# Substitutions in a minibinder against PSPTO_4512

The starting design is a helical, 75-residue minibinder that lays its first helix across the strands and loops of the UPF0125 protein PSPTO_4512 from Pseudomonas syringae pv. tomato.

Target sequence: MAEASIQIEVVYATVQRQVLMTVDVPAGSSVRQALALCGMDREFPELDLSHCPVGIFGKVVADPAARVLEAGERIEIYRPLLADPMEIRRLRAAKAREKRTLPG

Starting design: GNYGLSAIDRALFYQFYHDVKAGYDEEVEELLRELKEDKVRKLYEAAKEFAEEEDDEDSHILLALIEEVYEEMQQ

In silico complex, binder last:
């Protein structure tokens, strides 16, 4: 018993530019397979659709190559982590302490 | 939930949340200032709901960033 295709969406949204695509993919397609079909890398050539972090309805997908899509799901492409996560953690902690200790 | 946001606005909201996770807090704050007040208000209402549901550090940081920008807009 074969499923012809399912309809899913792919989105990459920044304040400057938002692209939402509707894509028909074979039933049983994974997140990575759908990304390979959608053409988002033509819109944003800097995106690495093979390795970018992705989510569905706000939840990060741990293994997008294995995650089988259901009709109506929306794949969200996210920005990669900054190069120095230790510096990010330090800056964030210092900023939070500064705000919490200032008089209201 | 959809948090009262259009599909595009929800995608933008989720992008901001994951930008915070990735360490782009300051950029998110600056980008929020480019939005119209009504949009920021809707994102703020969404962030309150989202932070209650997700209740993680990054959801609360996002809420704080949006709240600060919204309060600035109200003079």
């Amino acid at each position: 018993m074969a499923e012809a295709s399912i309809q899913i969406e792919v989105v990459y949204a920044t304040v400057q530019r938002q692209v939402l695509m509707t894509v028909d993919v074979p039933a049983g397609s994974s997140v990575r397979q759908a990304l390979a079909l959608c053409g988002m890398d033509r819109e944003f050539p800097e995106l690495d659709l093979s390795h970018c972090p992705v989510g569905i309805f706000g939840k990060v997908v741990a293994d997008p190559a294995a995650r089988v899509l259901e009709a109506g799901e929306r794949i969200e492409i996210y920005r990669p982590l900054l190069a120095d996560p230790m510096e990010i953690r330090r800056l964030r902690a210092a900023k939070a302490r500064e705000k919490r200790t200032l008089p209201g | 939930g959809n948090y009262g946001l259009s599909a595009i606005d929800r995608a933008l909201f989720y992008q901001f949340y994951h930008d915070v996770k990735a360490g782009y807090d300051e950029e998110v704050e600056e980008l929020l200032r480019e939005l119209k007040e009504d949009k920021v208000r809707k994102l703020y209402e969404a962030a309150k709901e989202f932070a209650e549901e997700e209740d993680d550090e990054d959801s609360h940081i996002l809420l704080a960033l949006i709240e600060e920008v919204y309060e600035e807009m109200q003079q």

Along that helix, binder I8, A11 and L12 cover a patch around target V11, V15 and L20, while binder Y14, Q15 and H18 face target F57, G58 and Y78. Acidic binder residues pair with target K59, R79, R92 and K99.

All structures and binding outcomes here come from computation, not experiment. Each mutant is compared with the parent sequence, the best design so far. Residues belong to the binder unless labelled as target residues.

## L31I

L31, in helix 2, rests against target V15. The isoleucine mutant ranks worse and is dropped. I31 keeps that contact, but I8 loses target L20 and L12 loses target T14, so branching nearer the backbone may disturb the seating of helix 1.

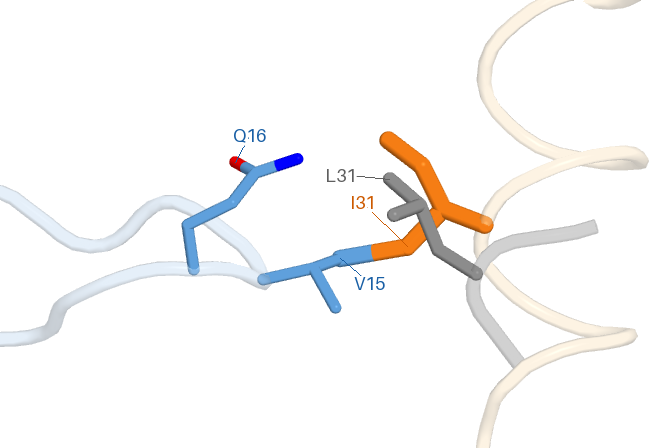
L31I beside target V15 and Q16, with the old side chain gray, the new one orange and target residues blue. These views use one predicted model apiece and draw its polar contacts as dashes; the text follows the consensus of the predictions, so the two can differ.

## H18Y+L31S

H18 hydrogen-bonds to target Y78 and the target G58 backbone, and L31 meets target V15. This pair ranks about the same, leaving the parent sequence in place. Y18 lies against target P53, V60, Y78 and L81, while S31 only grazes target V15. Broader aromatic contact may offset the lost hydrogen bonds and packing.

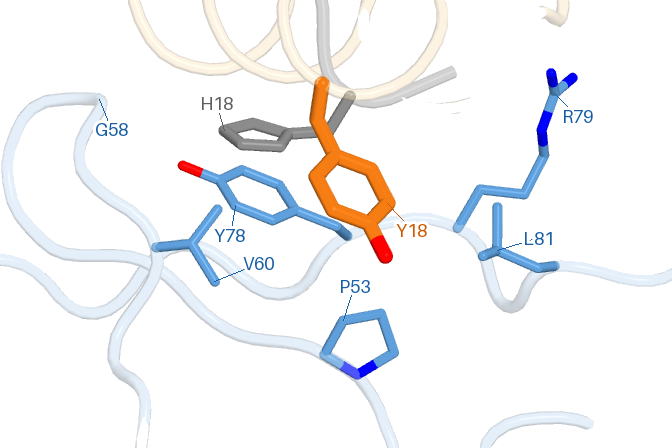
H18Y among target P53, G58, V60, Y78 and L81.

## E37I+E54L

In helix 3, E37 has no lasting target contact and E54 forms a salt bridge with target K59. The ranking is essentially unchanged, and neither substitution is kept. Neither new side chain engages the target, which suggests the bridge is dispensable.

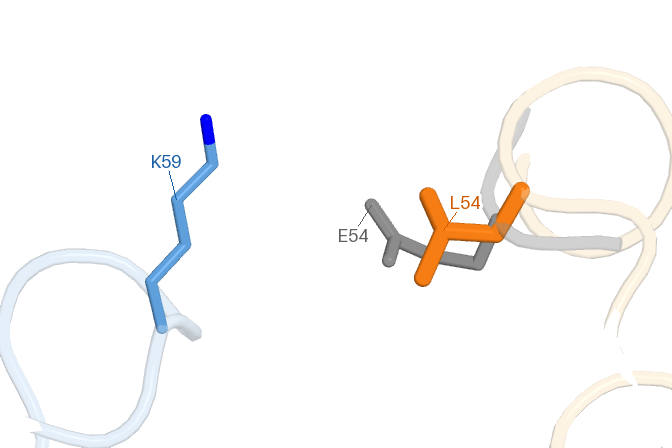
E54L near target K59.

## F16V

F16, in helix 1, touches target V15. Valine ranks level with it and is not adopted. The contact disappears and the binder shifts, bringing Y24 against target M86 and R89, perhaps in compensation.

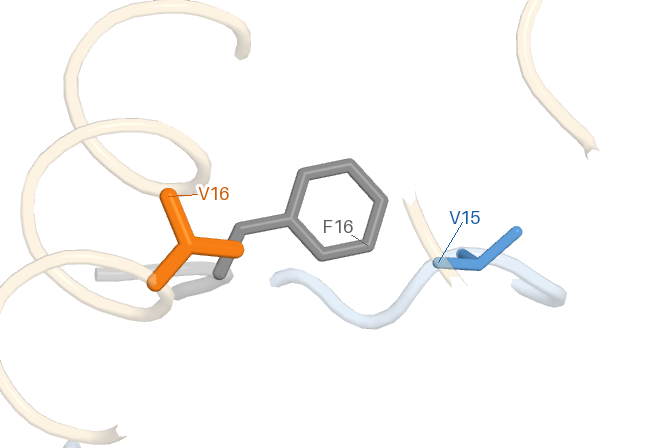
F16V near target V15.

## A22L

A22 sits at the end of helix 1, against target L81. With leucine the design ranks better and becomes the parent sequence. L22 meets the same residue, the binder repositions, and Q15 gains a hydrogen bond to the target I77 backbone. A larger nonpolar side chain probably covers the target leucine more fully.

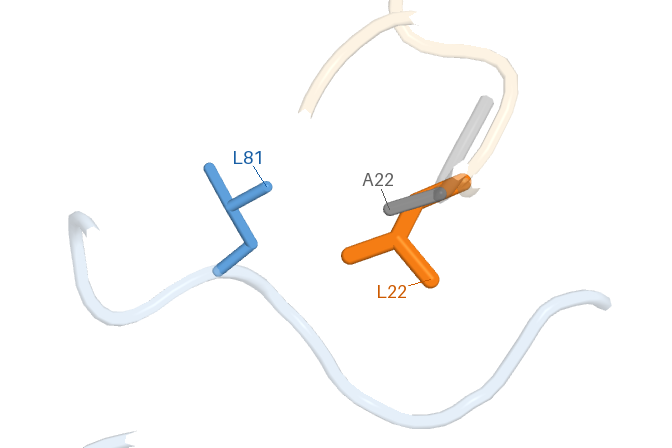
A22L beside target L81, with the old binder overlaid on the new pose.

## A11Y+L12I+H18Y

A11 touches target V11, L12 spans target A13 to V15, and H18 meets target P53 and Y78. The mutant ranks far worse and is discarded. Y11 reaches across target V11 to A13, E76 and I77, and Y18 adds target V60. However, the binder moves, I12 disengages, and L31 and L35 leave target V15. Tyrosine may be too bulky at position 11, though its effect is not isolated.

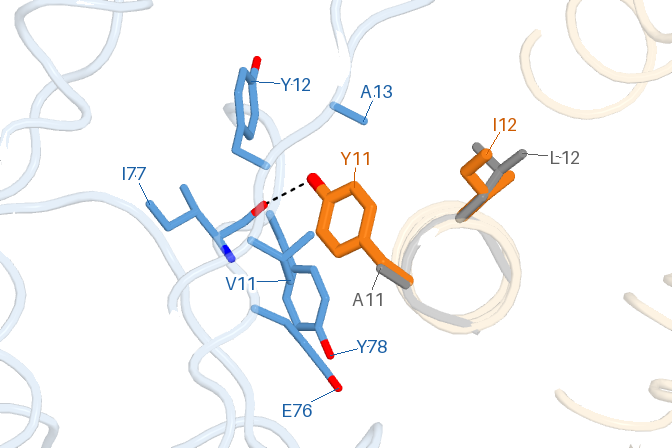
A11Y+L12I near target V11, Y12, A13, E76 and I77, with the old binder overlaid on the new pose.

## G1S+Y14F+Q15N

G1 has no stable contact, and Y14 lies on target F57, G58 and E76. Q15 touches target Y78 and R79 and hydrogen-bonds to the backbone of target I77 and R79. Together the substitutions rank worse, so the parent sequence stands. S1 skims target F57, F14 keeps the tyrosine's partners, and N15 retains both hydrogen bonds but loses packing against target R79. These small differences do not clearly explain the result.

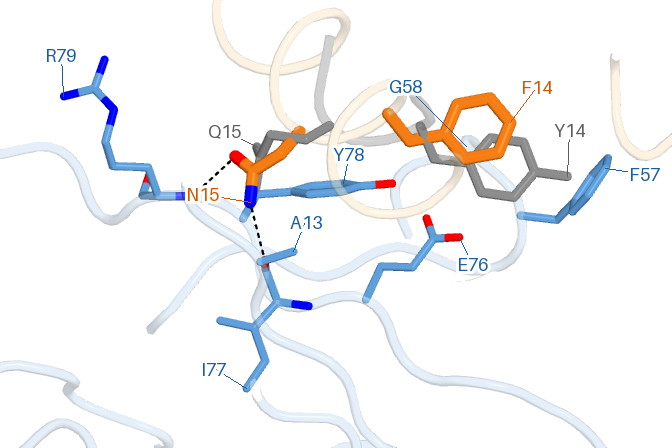
Y14F+Q15N among target F57, G58, E76, I77, Y78 and R79.

## R10L+Y14F+Q15N

R10 sits near target R74, another positive charge. Y14 again starts on target F57, G58 and E76, and Q15 along target I77 to R79. This combination ranks far better, and all three substitutions are carried forward. In a shifted pose, L10 and Y3 join F14 around target F57, and N15 hydrogen-bonds to the backbone of target A13, I77 and R79. Since the previous mutant shares Y14F+Q15N, trading charge repulsion for nonpolar contact at position 10 is the likeliest cause, although R10L is not tested alone.

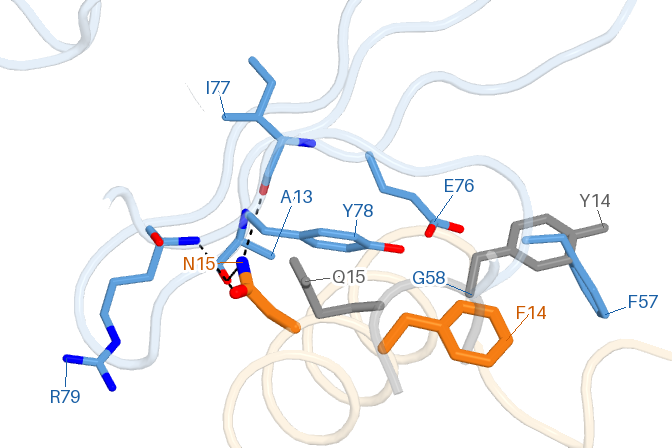
Y14F+Q15N with target A13, F57, G58 and E76 to R79.

## Y17S+D58W+L65Q

Y17 brushes target G58. In helix 4, D58 pairs with target R92 and L65 just reaches target K99. The ranking hardly moves, and the parent sequence is retained. S17 loses contact, Q65 stays marginal, and W58 leans on target R92, possibly making up for the salt bridge.

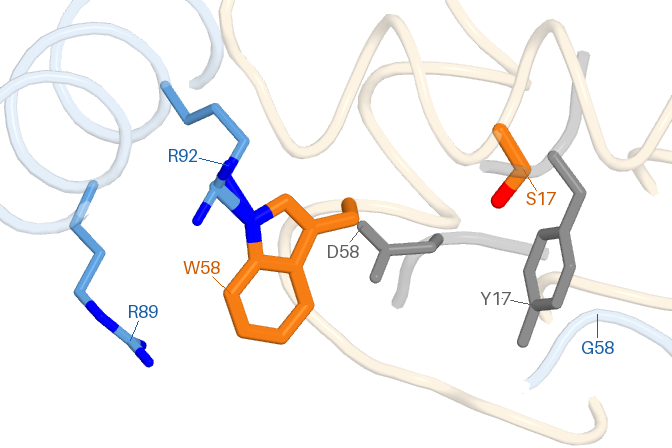
Y17S+D58W with target G58, R89 and R92.

## L22A

L22 now contacts target L81 and I88. Returning to alanine ranks worse, so leucine stays. A22 scarcely reaches either residue, and N15 loses its bond to target A13, supporting the inference that nonpolar bulk here helps seat the helix.

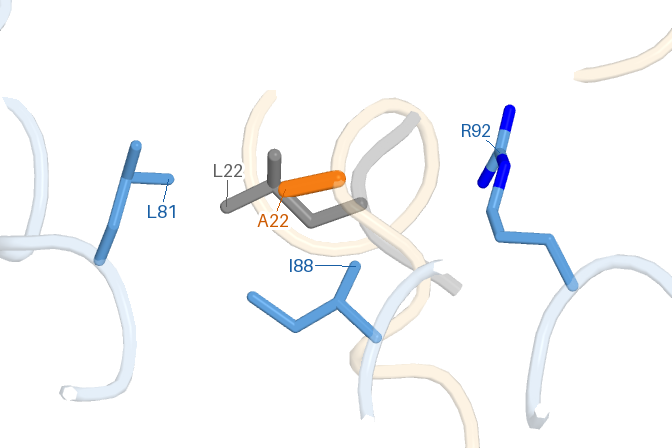
L22A near target L81, I88 and R92.

## F14Y+L22A+E29K

F14 covers target F57, G58 and E76, L22 meets target L81 and I88, and E29 has no regular partner. The mutant ranks worse and is set aside. Y14 keeps the same neighbors and K29 remains free, but A22 loses target I88, and Y3 and L10 leave target F57. L22A alone also ranks worse, so the added hydroxyl need not be responsible.

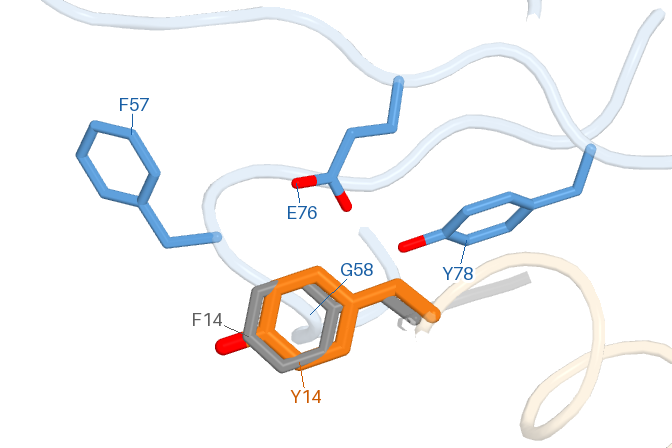
F14Y among target F57, G58, E76 and Y78.

## F14P

From the middle of helix 1, F14 presses against target F57, G58 and E76. Proline ranks far worse and is rejected. P14 touches target E76 and Y78, the binder shifts, and positions 3, 10 and 14 all lose target F57. Removing the ring probably combines with proline's tendency to distort helices.

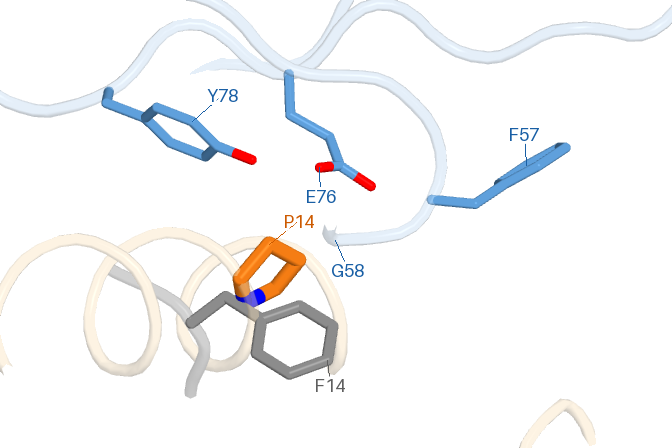
F14P among target F57, G58, E76 and Y78.

## I8A+K21V

I8 rests on target Q18 and L20, and the K21 backbone hydrogen-bonds to target R92. The pair ranks on a par with the parent sequence and is not kept. A8 still meets target Q18, A7 takes over target L20, and V21 preserves the backbone bond, which may explain the tolerance.

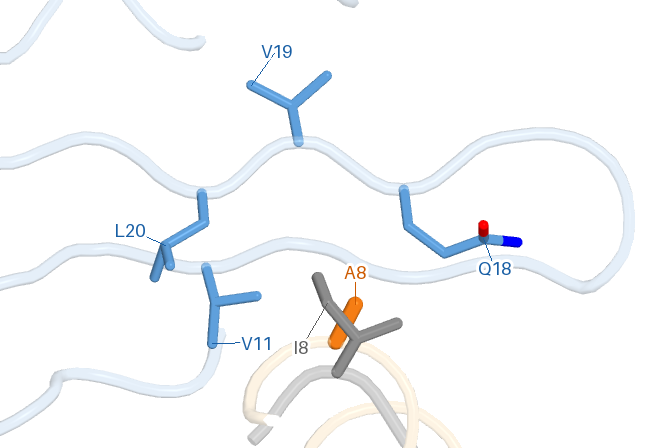
I8A near target V11, Q18, V19 and L20.

## F14I+E34G+D58E

F14 contacts target F57, G58 and E76, E34 hydrogen-bonds to target Q16, and D58 pairs with target R92. The result ranks far worse, and the parent sequence holds. I14 meets target G58 and Y78 but misses target F57, G34 loses its partner, and E58 makes only slight contact. Loss of the ring is again a plausible cause, though glycine may also loosen helix 2.

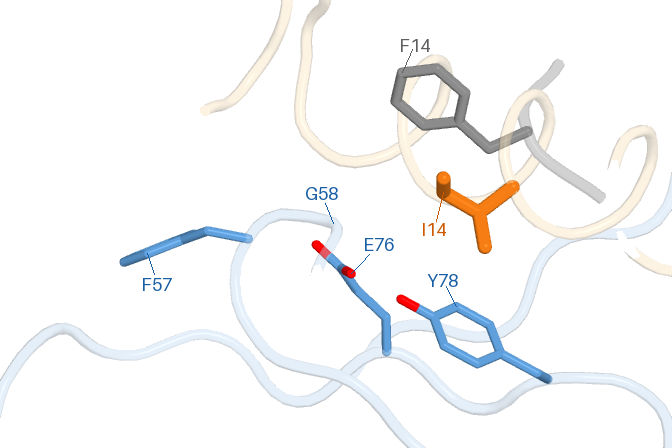
F14I among target F57, G58, E76 and Y78.

## Y24E

Y24, in the loop after helix 1, lightly touches target R79, L81, A83, I88 and K95. Glutamate ranks worse and is not retained. E24 gains a salt bridge with target R92, but N15 loses its backbone partners at target A13 and R79. The new charge pair may draw the binder away from more useful central contacts.

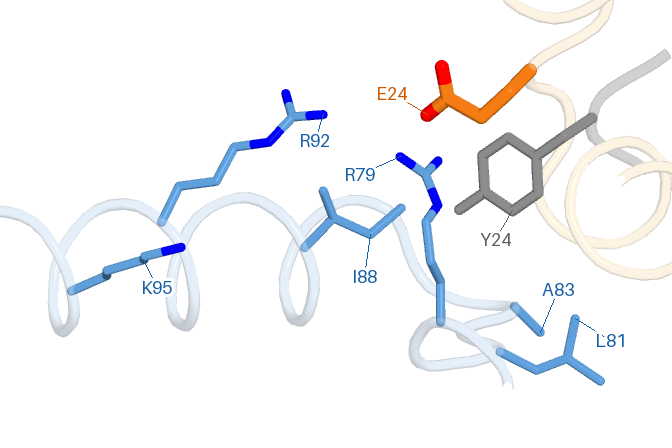
Y24E among target R79, L81, A83, I88, R92 and K95.

## G1S+E30D

G1 grazes target F57, and E30, in helix 2, has no persistent contact. This mutant ranks better and becomes the parent sequence. S1 remains marginal and D30 unengaged, while Y24 settles against target I88 and D58 loses its salt bridge. The contacts offer no clear explanation, and neither substitution can be credited alone.

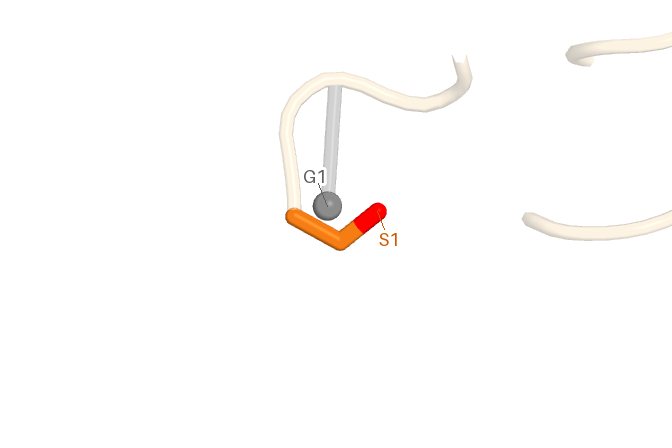
G1S, with no target residue close enough to draw.

## G1S+R10L+Y14F+Q15N+A22L+E30D

The best design overall carries these six substitutions. It ranks far better than the starting design, and its interface is predicted with confidence.

Final sequence: SNYGLSAIDLALFFNFYHDVKLGYDEEVEDLLRELKEDKVRKLYEAAKEFAEEEDDEDSHILLALIEEVYEEMQQ

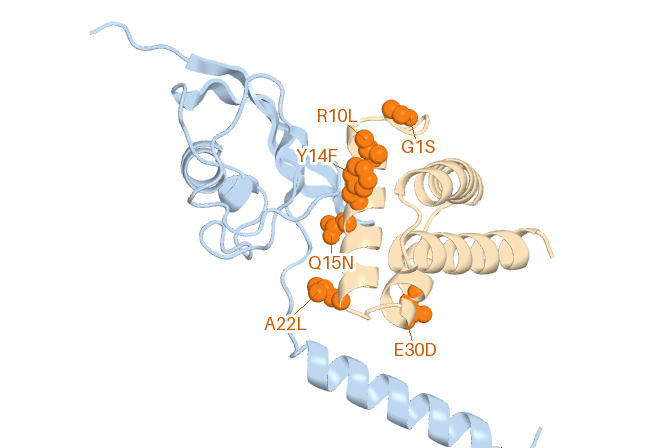
The final complex, with the target pale blue, the binder pale orange and side chains that differ from the start as orange spheres.

## What this target wants from a binder

The predictions favor an interface carried by helix 1. An aromatic ring at position 14 and a nonpolar leucine at 10 gather with Y3 around target F57, and leucine at 22 covers target L81. Between them, N15 hydrogen-bonds to the target backbone, H18 meets target P53 and Y78, and D19 pairs with target R79. Alanine at 11 fits against target V11, while leucines at 12, 31 and 35 surround target V15.

Single substitutions argue against proline at 14, alanine at 22, glutamate at 24 and isoleucine at 31. Combined ones suggest, less firmly, avoiding positive charge at 10 near target R74, bulk at 11 and isoleucine at 14. The large side chains at 8 and 16 and the salt bridges from 54 and 58 appear to matter less for predicted binding.